# Fitting a minibinder to a Listeria TNT domain

Let's begin with the surface our binder covers: a patch of strands and neighbouring loops, mixing aromatic, aliphatic and charged side chains, on a TNT domain-containing protein from Listeria fleischmannii. Every structure and outcome here is a model prediction, so experiments might tell a different story.

Here is the target: MQKGIMEPNNGVIIGTEKIIALQRGETFGRIGSNYGKFVAPRGTNSDKLSLASGTDTSIYKEYVVVREIPKVEVADVAPWFDKPGGGKQMLLPQSIDDLLQAGYIREIKK

And here is the starting binder, 79 residues long: MSLFEILLEGLERRMSEKSSEAFDDEAVIAFLSAEGARELEKEIYKFLKENPKLPFRVRVYLYERAADARERWEKLERQ

Backbone model:
């Protein structure tokens, strides 16, 4: 297996990804539409997520896990493009919309 | 060249140059017909399936663009 420190695939540190399950009671936030799968811990600053510059950050919602969600990919964000990194990024196995409809998560309303 | 291939080339260029310039993904998708947006979503998912070992950030980027395409065509078809 190649350790691609100089890998031309955007400078992501290979080997930081892992698969977890999100447990009942855990929370996360989503910037963007419910058709996406990318989430982060509540309150994660958008700078820590290295979002594409066209992302509409005005759409932000928080959720709580009601039923265990398996196969969640998690990675630590490396420092990148003068951004500090260090936040967690999570890629859900299904979109927010799918998980809401299947009863896995519930929106935390203010 | 398909819109998907154009998006991939733009992504690769920006990542290799470490550019901070805007990557205008939403503007491109916002002009698609419903049929074009559906095709883009299909092409993205096909690419992800064929390339399961893409770096995490690339997969996140592509899944987010598929979500944008989905939102576009659903909006147009529900009018």
């Amino acid at each position: 297996m190649q350790k691609g420190i100089m890998e031309p695939n955007n400078g992501v540190i290979i080997g930081t990804e892992k698969i977890i399950a999100l447990q009942r009671g855990e929370t996360f936030g989503r910037i963007g539409s419910n058709y996406g799968k990318f989430v982060a811990p509540r309150g994660t600053n958008s700078d820590k997520l290295s979002l594409a510059s066209g992302t509409d950050t005005s759409i932000y919602k928080e959720y709580v896990v009601v039923r265990e969600i398996p196969k969640v990919e998690v990675a630590d964000v490396a420092p990148w493009f003068d951004k500090p990194g260090g936040g967690k990024q999570m890629l859900l196995p299904q979109s927010i919309d799918d998980l809401l409809q299947a009863g896995y998560i519930r929106e935390i309303k203010k | 060249m398909s819109l998907f291939e154009i998006l991939l080339e733009g992504l690769e260029r920006r990542m290799s140059e470490k550019s901070s310039e805007a990557f205008d993904d939403e503007a491109v998708i916002a002009f698609l017909s419903a049929e074009g947006a559906r095709e883009l979503e299909k092409e993205i998912y096909k690419f992800l399936k064929e390339n399961p070992k893409l770096p995490f950030r690339v997969r996140v980027y592509l899944y987010e663009r598929a979500a944008d395409a989905r939102e576009r065509w659903e909006k147009l078809e529900r009018q």

The binder makes most of its contacts through helix 4. Its F56, V60 and Y63 gather around target L91, its R59 and E64 pair with target E73 and R30, and the far end of the helix lies along target Y35. At each step, a script makes substitutions in the baseline, the best design so far. Substitutions always refer to the binder.

## 1. A67->D + E71->L

Both A67 and E71 rest against target Y35 from helix 4. Together, the substitutions make predicted binding much weaker, and the model cannot place the binder reliably. A charged aspartate may sit badly where a small methyl group meets the ring, but we can't separate that from the leucine's effect.

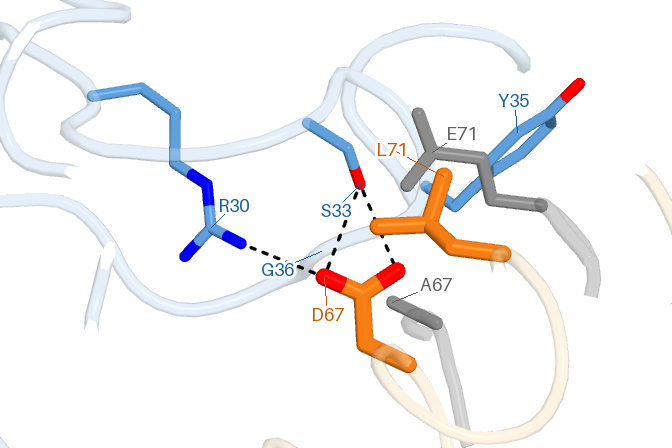
A67->D + E71->L beside target R30, S33, Y35 and G36, with old side chains gray, new ones orange and target residues blue. Throughout, dashed lines are the polar contacts of just the one model drawn; the text follows the consensus of the predictions, so the two can differ.

## 2. P55->F

P55, in the loop before helix 4, just grazes target N10. The short version for P55->F: likely much worse binding, with no dependable docking position. Proline restricts the backbone, and a bulky phenylalanine may both loosen this loop and crowd the interface.

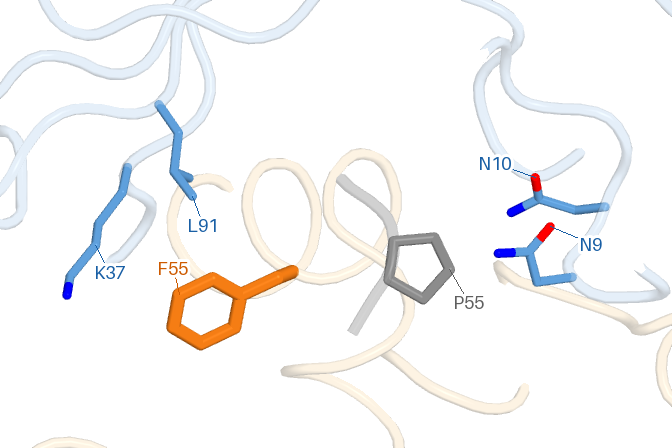
P55->F laid onto the earlier pose, with target N9, N10, K37 and L91.

## 3. F4->I + E74->K

F4, in helix 1, has no lasting contact with the target, while E74 lies against target Y35 and hydrogen-bonds to it. When it comes to this pair, predicted binding gets better, and we have a new baseline.

I4 makes no lasting contact either, and K74 still touches Y35 without the hydrogen bond. The contacts don't explain the gain, and either substitution could be responsible.

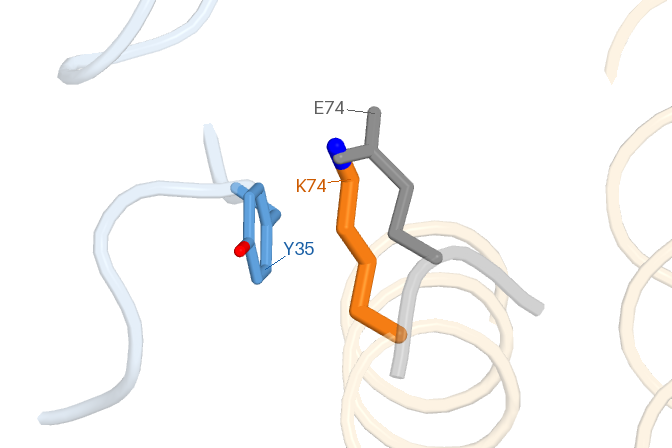
E74->K next to target Y35.

## 4. R59->N

R59 forms a salt bridge from helix 4 to target E73. The expected effect of R59->N on affinity is strongly detrimental, and the binder's placement becomes uncertain. Asparagine is shorter and neutral, so it probably lacks both the reach and the charge to partner that glutamate.

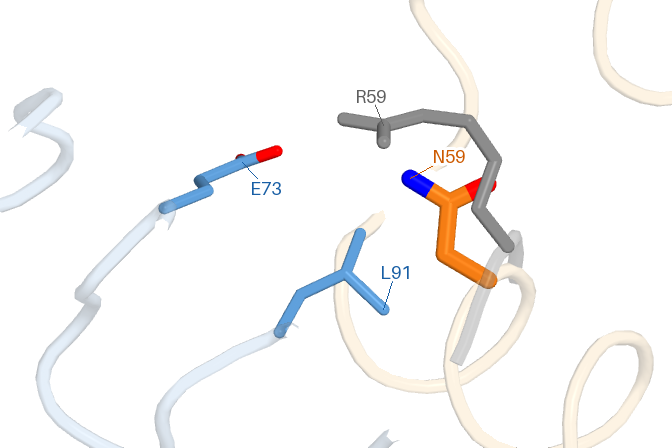
R59->N with target E73 and L91.

## 5. P55->N

In the current baseline, P55 sits against target M6. P55->N makes predicted binding weaker. The asparagine only brushes target I5, M6, N9 and N10. Since an aromatic and a small polar residue both fare worse here, proline's compact, rigid ring may be what matters.

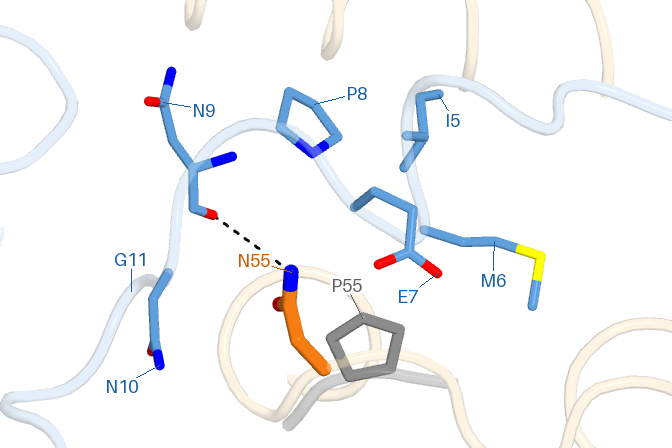
P55->N beside the target stretch from I5 to G11.

## 6. R14->M + E17->G

In helix 1, R14 leans on target F81, and binder E17 has no regular partner on the target. The short version for this pair: likely worse binding.

M14 keeps the F81 contact and G17 makes none, while binder M15 and P55 pick up target I5 and N10, respectively. Despite those additions, losing arginine's charge or putting a flexible glycine in a helix could account for the decline.

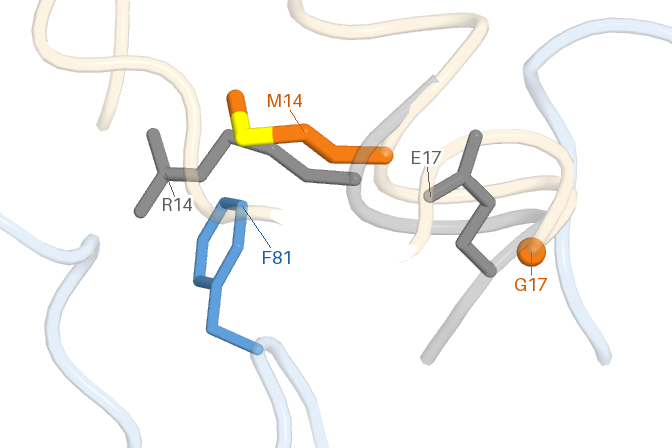
R14->M + E17->G, with target F81.

## 7. L11->H + Y63->M

L11, in helix 1, skims target W80 and F81, while Y63 lies across target K37 and L91. With these two substitutions, predicted binding gets much worse, and no trustworthy complex emerges. Methionine may be a poor stand-in for tyrosine's broad ring, although a polar histidine could also disturb helix 1.

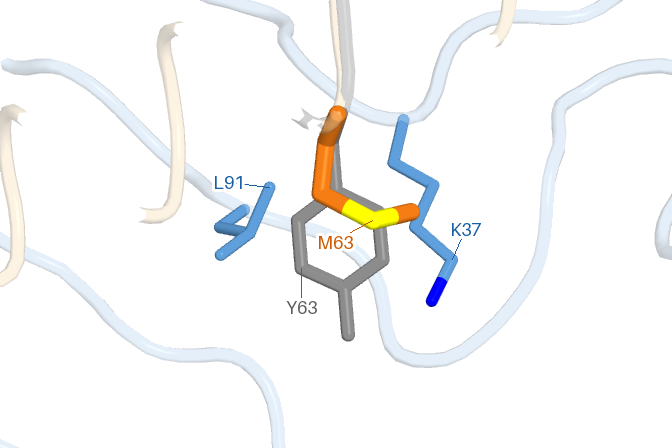
Y63->M laid onto the earlier pose, with target K37 and L91.

## 8. K18->I

K18 is a loop residue in light contact with target F81 and D82. The computed effect of K18->I on affinity is detrimental. Isoleucine holds no contact with the target, perhaps because it loses lysine's reach and its attraction to the nearby aspartate.

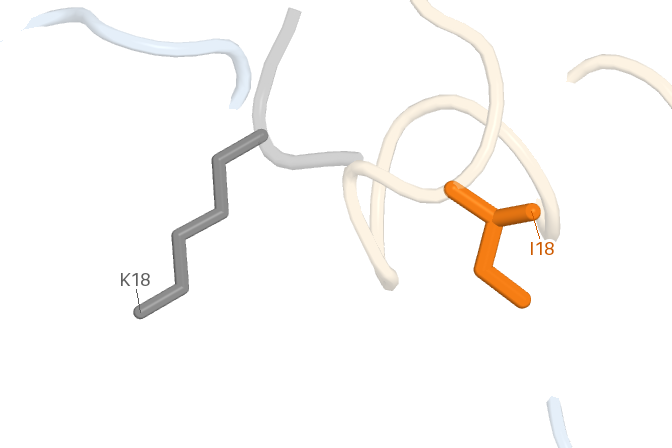
K18->I with the old binder laid onto the new pose, and no target residue near enough to draw.

## 9. D24->E + K74->I

D24 sits in a loop with no consistent target contact, and K74 rests on target Y35. These substitutions leave predicted binding about the same, so we keep the baseline.

E24 finds no partner, I74 still touches Y35, and binder P55 loses target M6. Position 74 doesn't appear to need its positive charge.

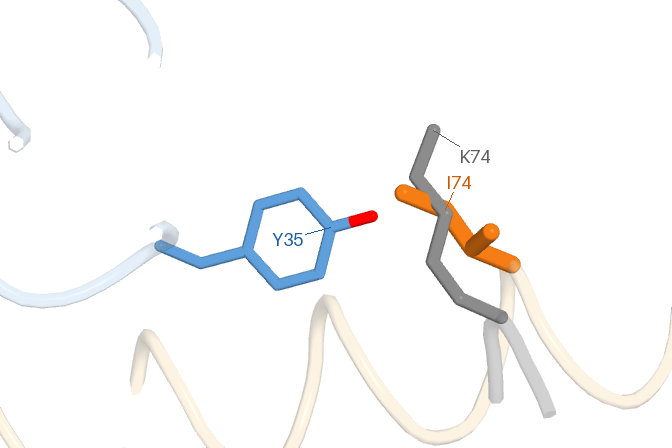
K74->I beside target Y35.

## 10. R59->F + K74->R

Recall that R59 pairs with target E73 and K74 touches target Y35. The short version here: likely much worse binding, with the docking left unresolved. Phenylalanine cannot form the salt bridge. Given step 4, that is the likelier cause, though R74 is never tested alone.

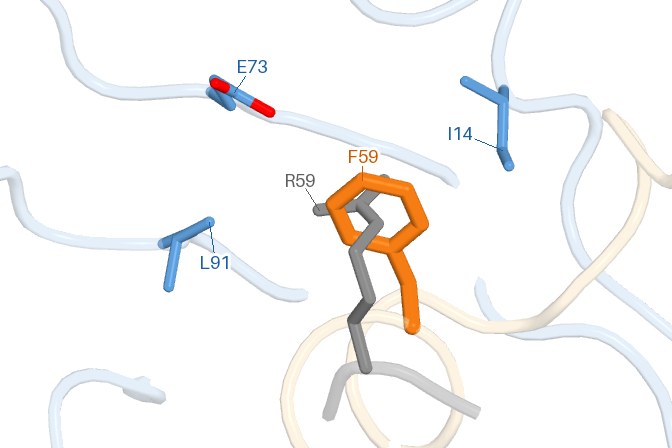
R59->F with target I14, E73 and L91.

## 11. V58->T

V58, early in helix 4, makes a nonpolar contact with target I5. When it comes to V58->T, predicted binding gets better, and this becomes the baseline.

Threonine has nearly valine's shape but carries a hydroxyl, and T58 hydrogen-bonds to target N10. The binder also shifts: its R14 now bonds to the backbone of target L49 and L51, and its D24 to target S53. The gain plausibly comes from this whole rearrangement.

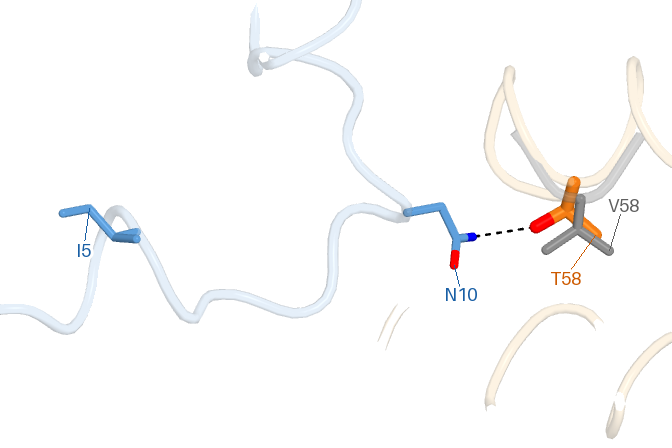
V58->T with target I5 and N10.

## 12. S19->L + D25->E

In the new pose, loop residue S19 grazes target L49 and W80, and D25, in helix 2, hydrogen-bonds to the backbone of target S53. The expected effect of this pair on affinity is strongly detrimental.

Neither new residue keeps a contact. The binder moves, and its R14, D24 and P55 lose their contacts with target L49, S53 and N10, respectively. Glutamate may be too long for the backbone bond, or leucine too bulky for its loop.

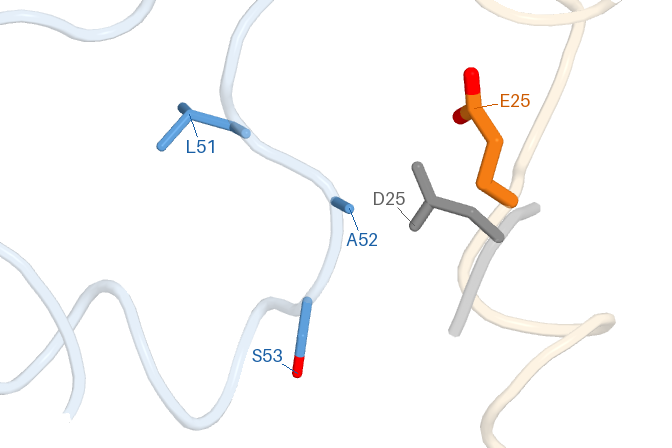
D25->E near target L51, A52 and S53.

## 13. E64->A

E64 forms a salt bridge with target R30, hydrogen-bonds to the backbone of target F38, and also nestles against that residue. E64->A makes predicted binding far weaker, leaving no credible placement. Alanine can supply neither polar interaction, which suggests that this carboxylate anchors helix 4.

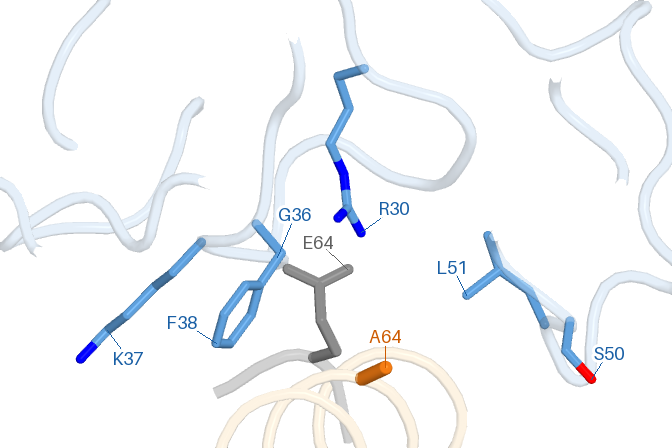
E64->A with target R30, G36, K37, F38, S50 and L51.

## 14. K74->G

K74 lies against target Y35. The short version for K74->G: likely no real change in binding, and the baseline stays. Glycine gives up the contact, so it seems dispensable. That hints that step 3's gain comes from I4 or from removing the glutamate, more than from lysine itself.

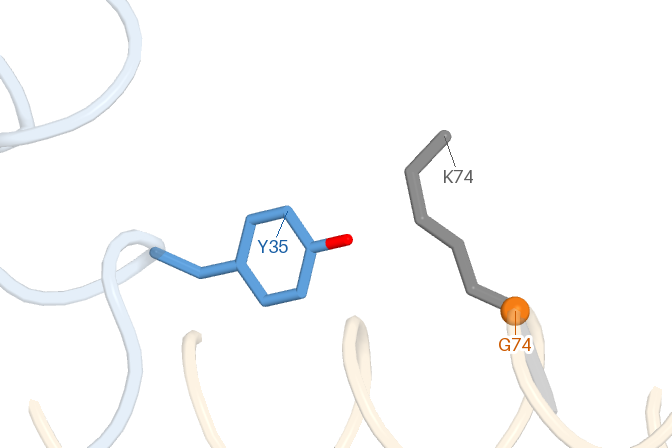
K74->G next to target Y35.

## 15. R14->F

R14 donates hydrogen bonds to the backbone of target L49 and L51. With R14->F, predicted binding gets much worse.

Phenylalanine has no side-chain donors and holds no contact. As the binder shifts, its D24 and D25 let go of target S53, and its T58 of target N10. These polar contacts seem to depend on one another.

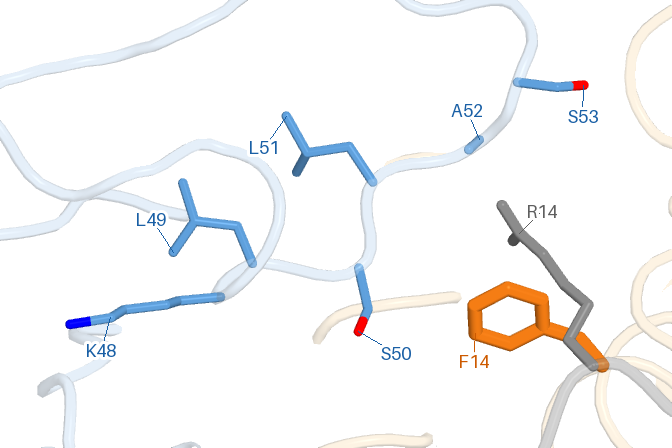
R14->F beside the target stretch from K48 to S53.

## 16. F56->L + E64->A

F56 sits among target V12, E73, A75, Q89 and L91, while E64 engages target R30 and F38. The computed effect on affinity is strongly detrimental, and the model settles on no reliable complex. E64->A alone does as much, so we learn little about leucine at 56.

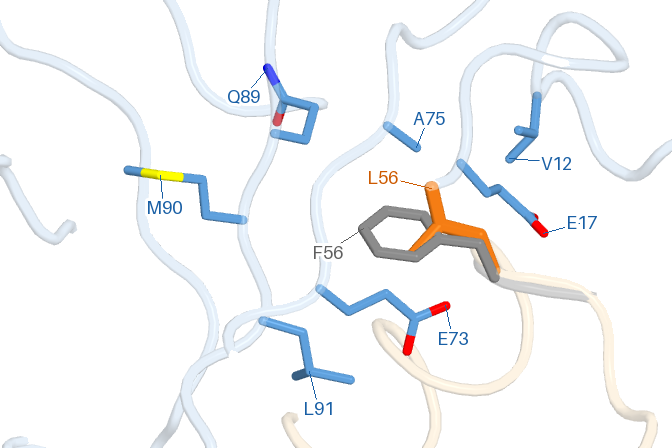
F56->L laid onto the earlier pose, with target V12, E17, E73, A75, Q89, M90 and L91.

## 17. R65->K

R65, in helix 4, hydrogen-bonds to the backbone of target S50 and rests against target A52. R65->K makes predicted binding weaker.

Lysine only brushes target G54, and the pose shifts. Binder R57 gains a bond to the backbone of target L51, but R14 loses both backbone bonds and M15 leaves target N10. The charge is unchanged, so arginine's longer, forked hydrogen-bonding group is probably what counts.

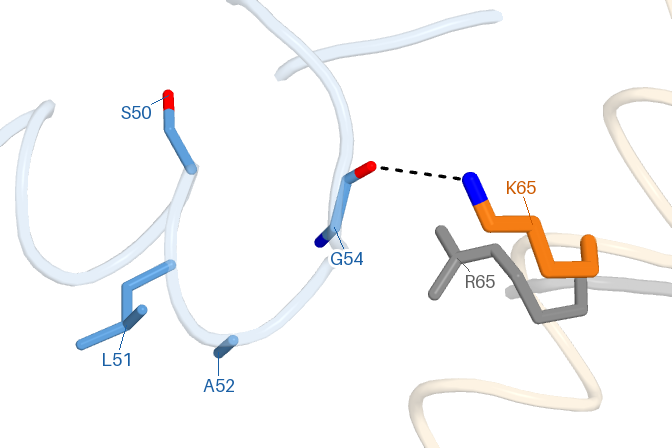
R65->K with target S50, L51, A52 and G54.

## What this target wants

The best design is the one from step 11, carrying F4->I + E74->K + V58->T. It is predicted to bind far better than the start, with a confidently modelled interface.

Here is its sequence: MSLIEILLEGLERRMSEKSSEAFDDEAVIAFLSAEGARELEKEIYKFLKENPKLPFRTRVYLYERAADARERWKKLERQ

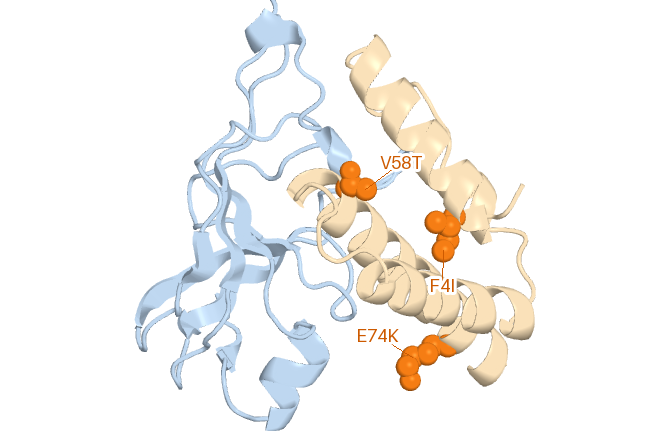
The final complex, with the target pale blue, the binder pale orange and side chains that differ from the start as orange spheres.

The predictions favor two charged anchors on helix 4: arginine at 59 for target E73, and glutamate at 64 for target R30 and the F38 backbone. Around them, binder F56, V60 and Y63 cover target L91 and its neighbours with aromatic and nonpolar groups, though none is tested alone.

They also favor a hydrogen-bond network: threonine at 58 for target N10, and arginines at 14 and 65 for the target backbone from L49 to L51. Binder D24 and D25 extend it to target S53, while binder R57 pairs with target D47. Proline is preferred at 55 and lysine at 18, whereas 74 tolerates isoleucine or glycine.

What the predictions disfavor is neutralizing either anchor, replacing the arginines that reach the target backbone, even with lysine at 65, or putting aspartate at 67 together with leucine at 71 beside target Y35.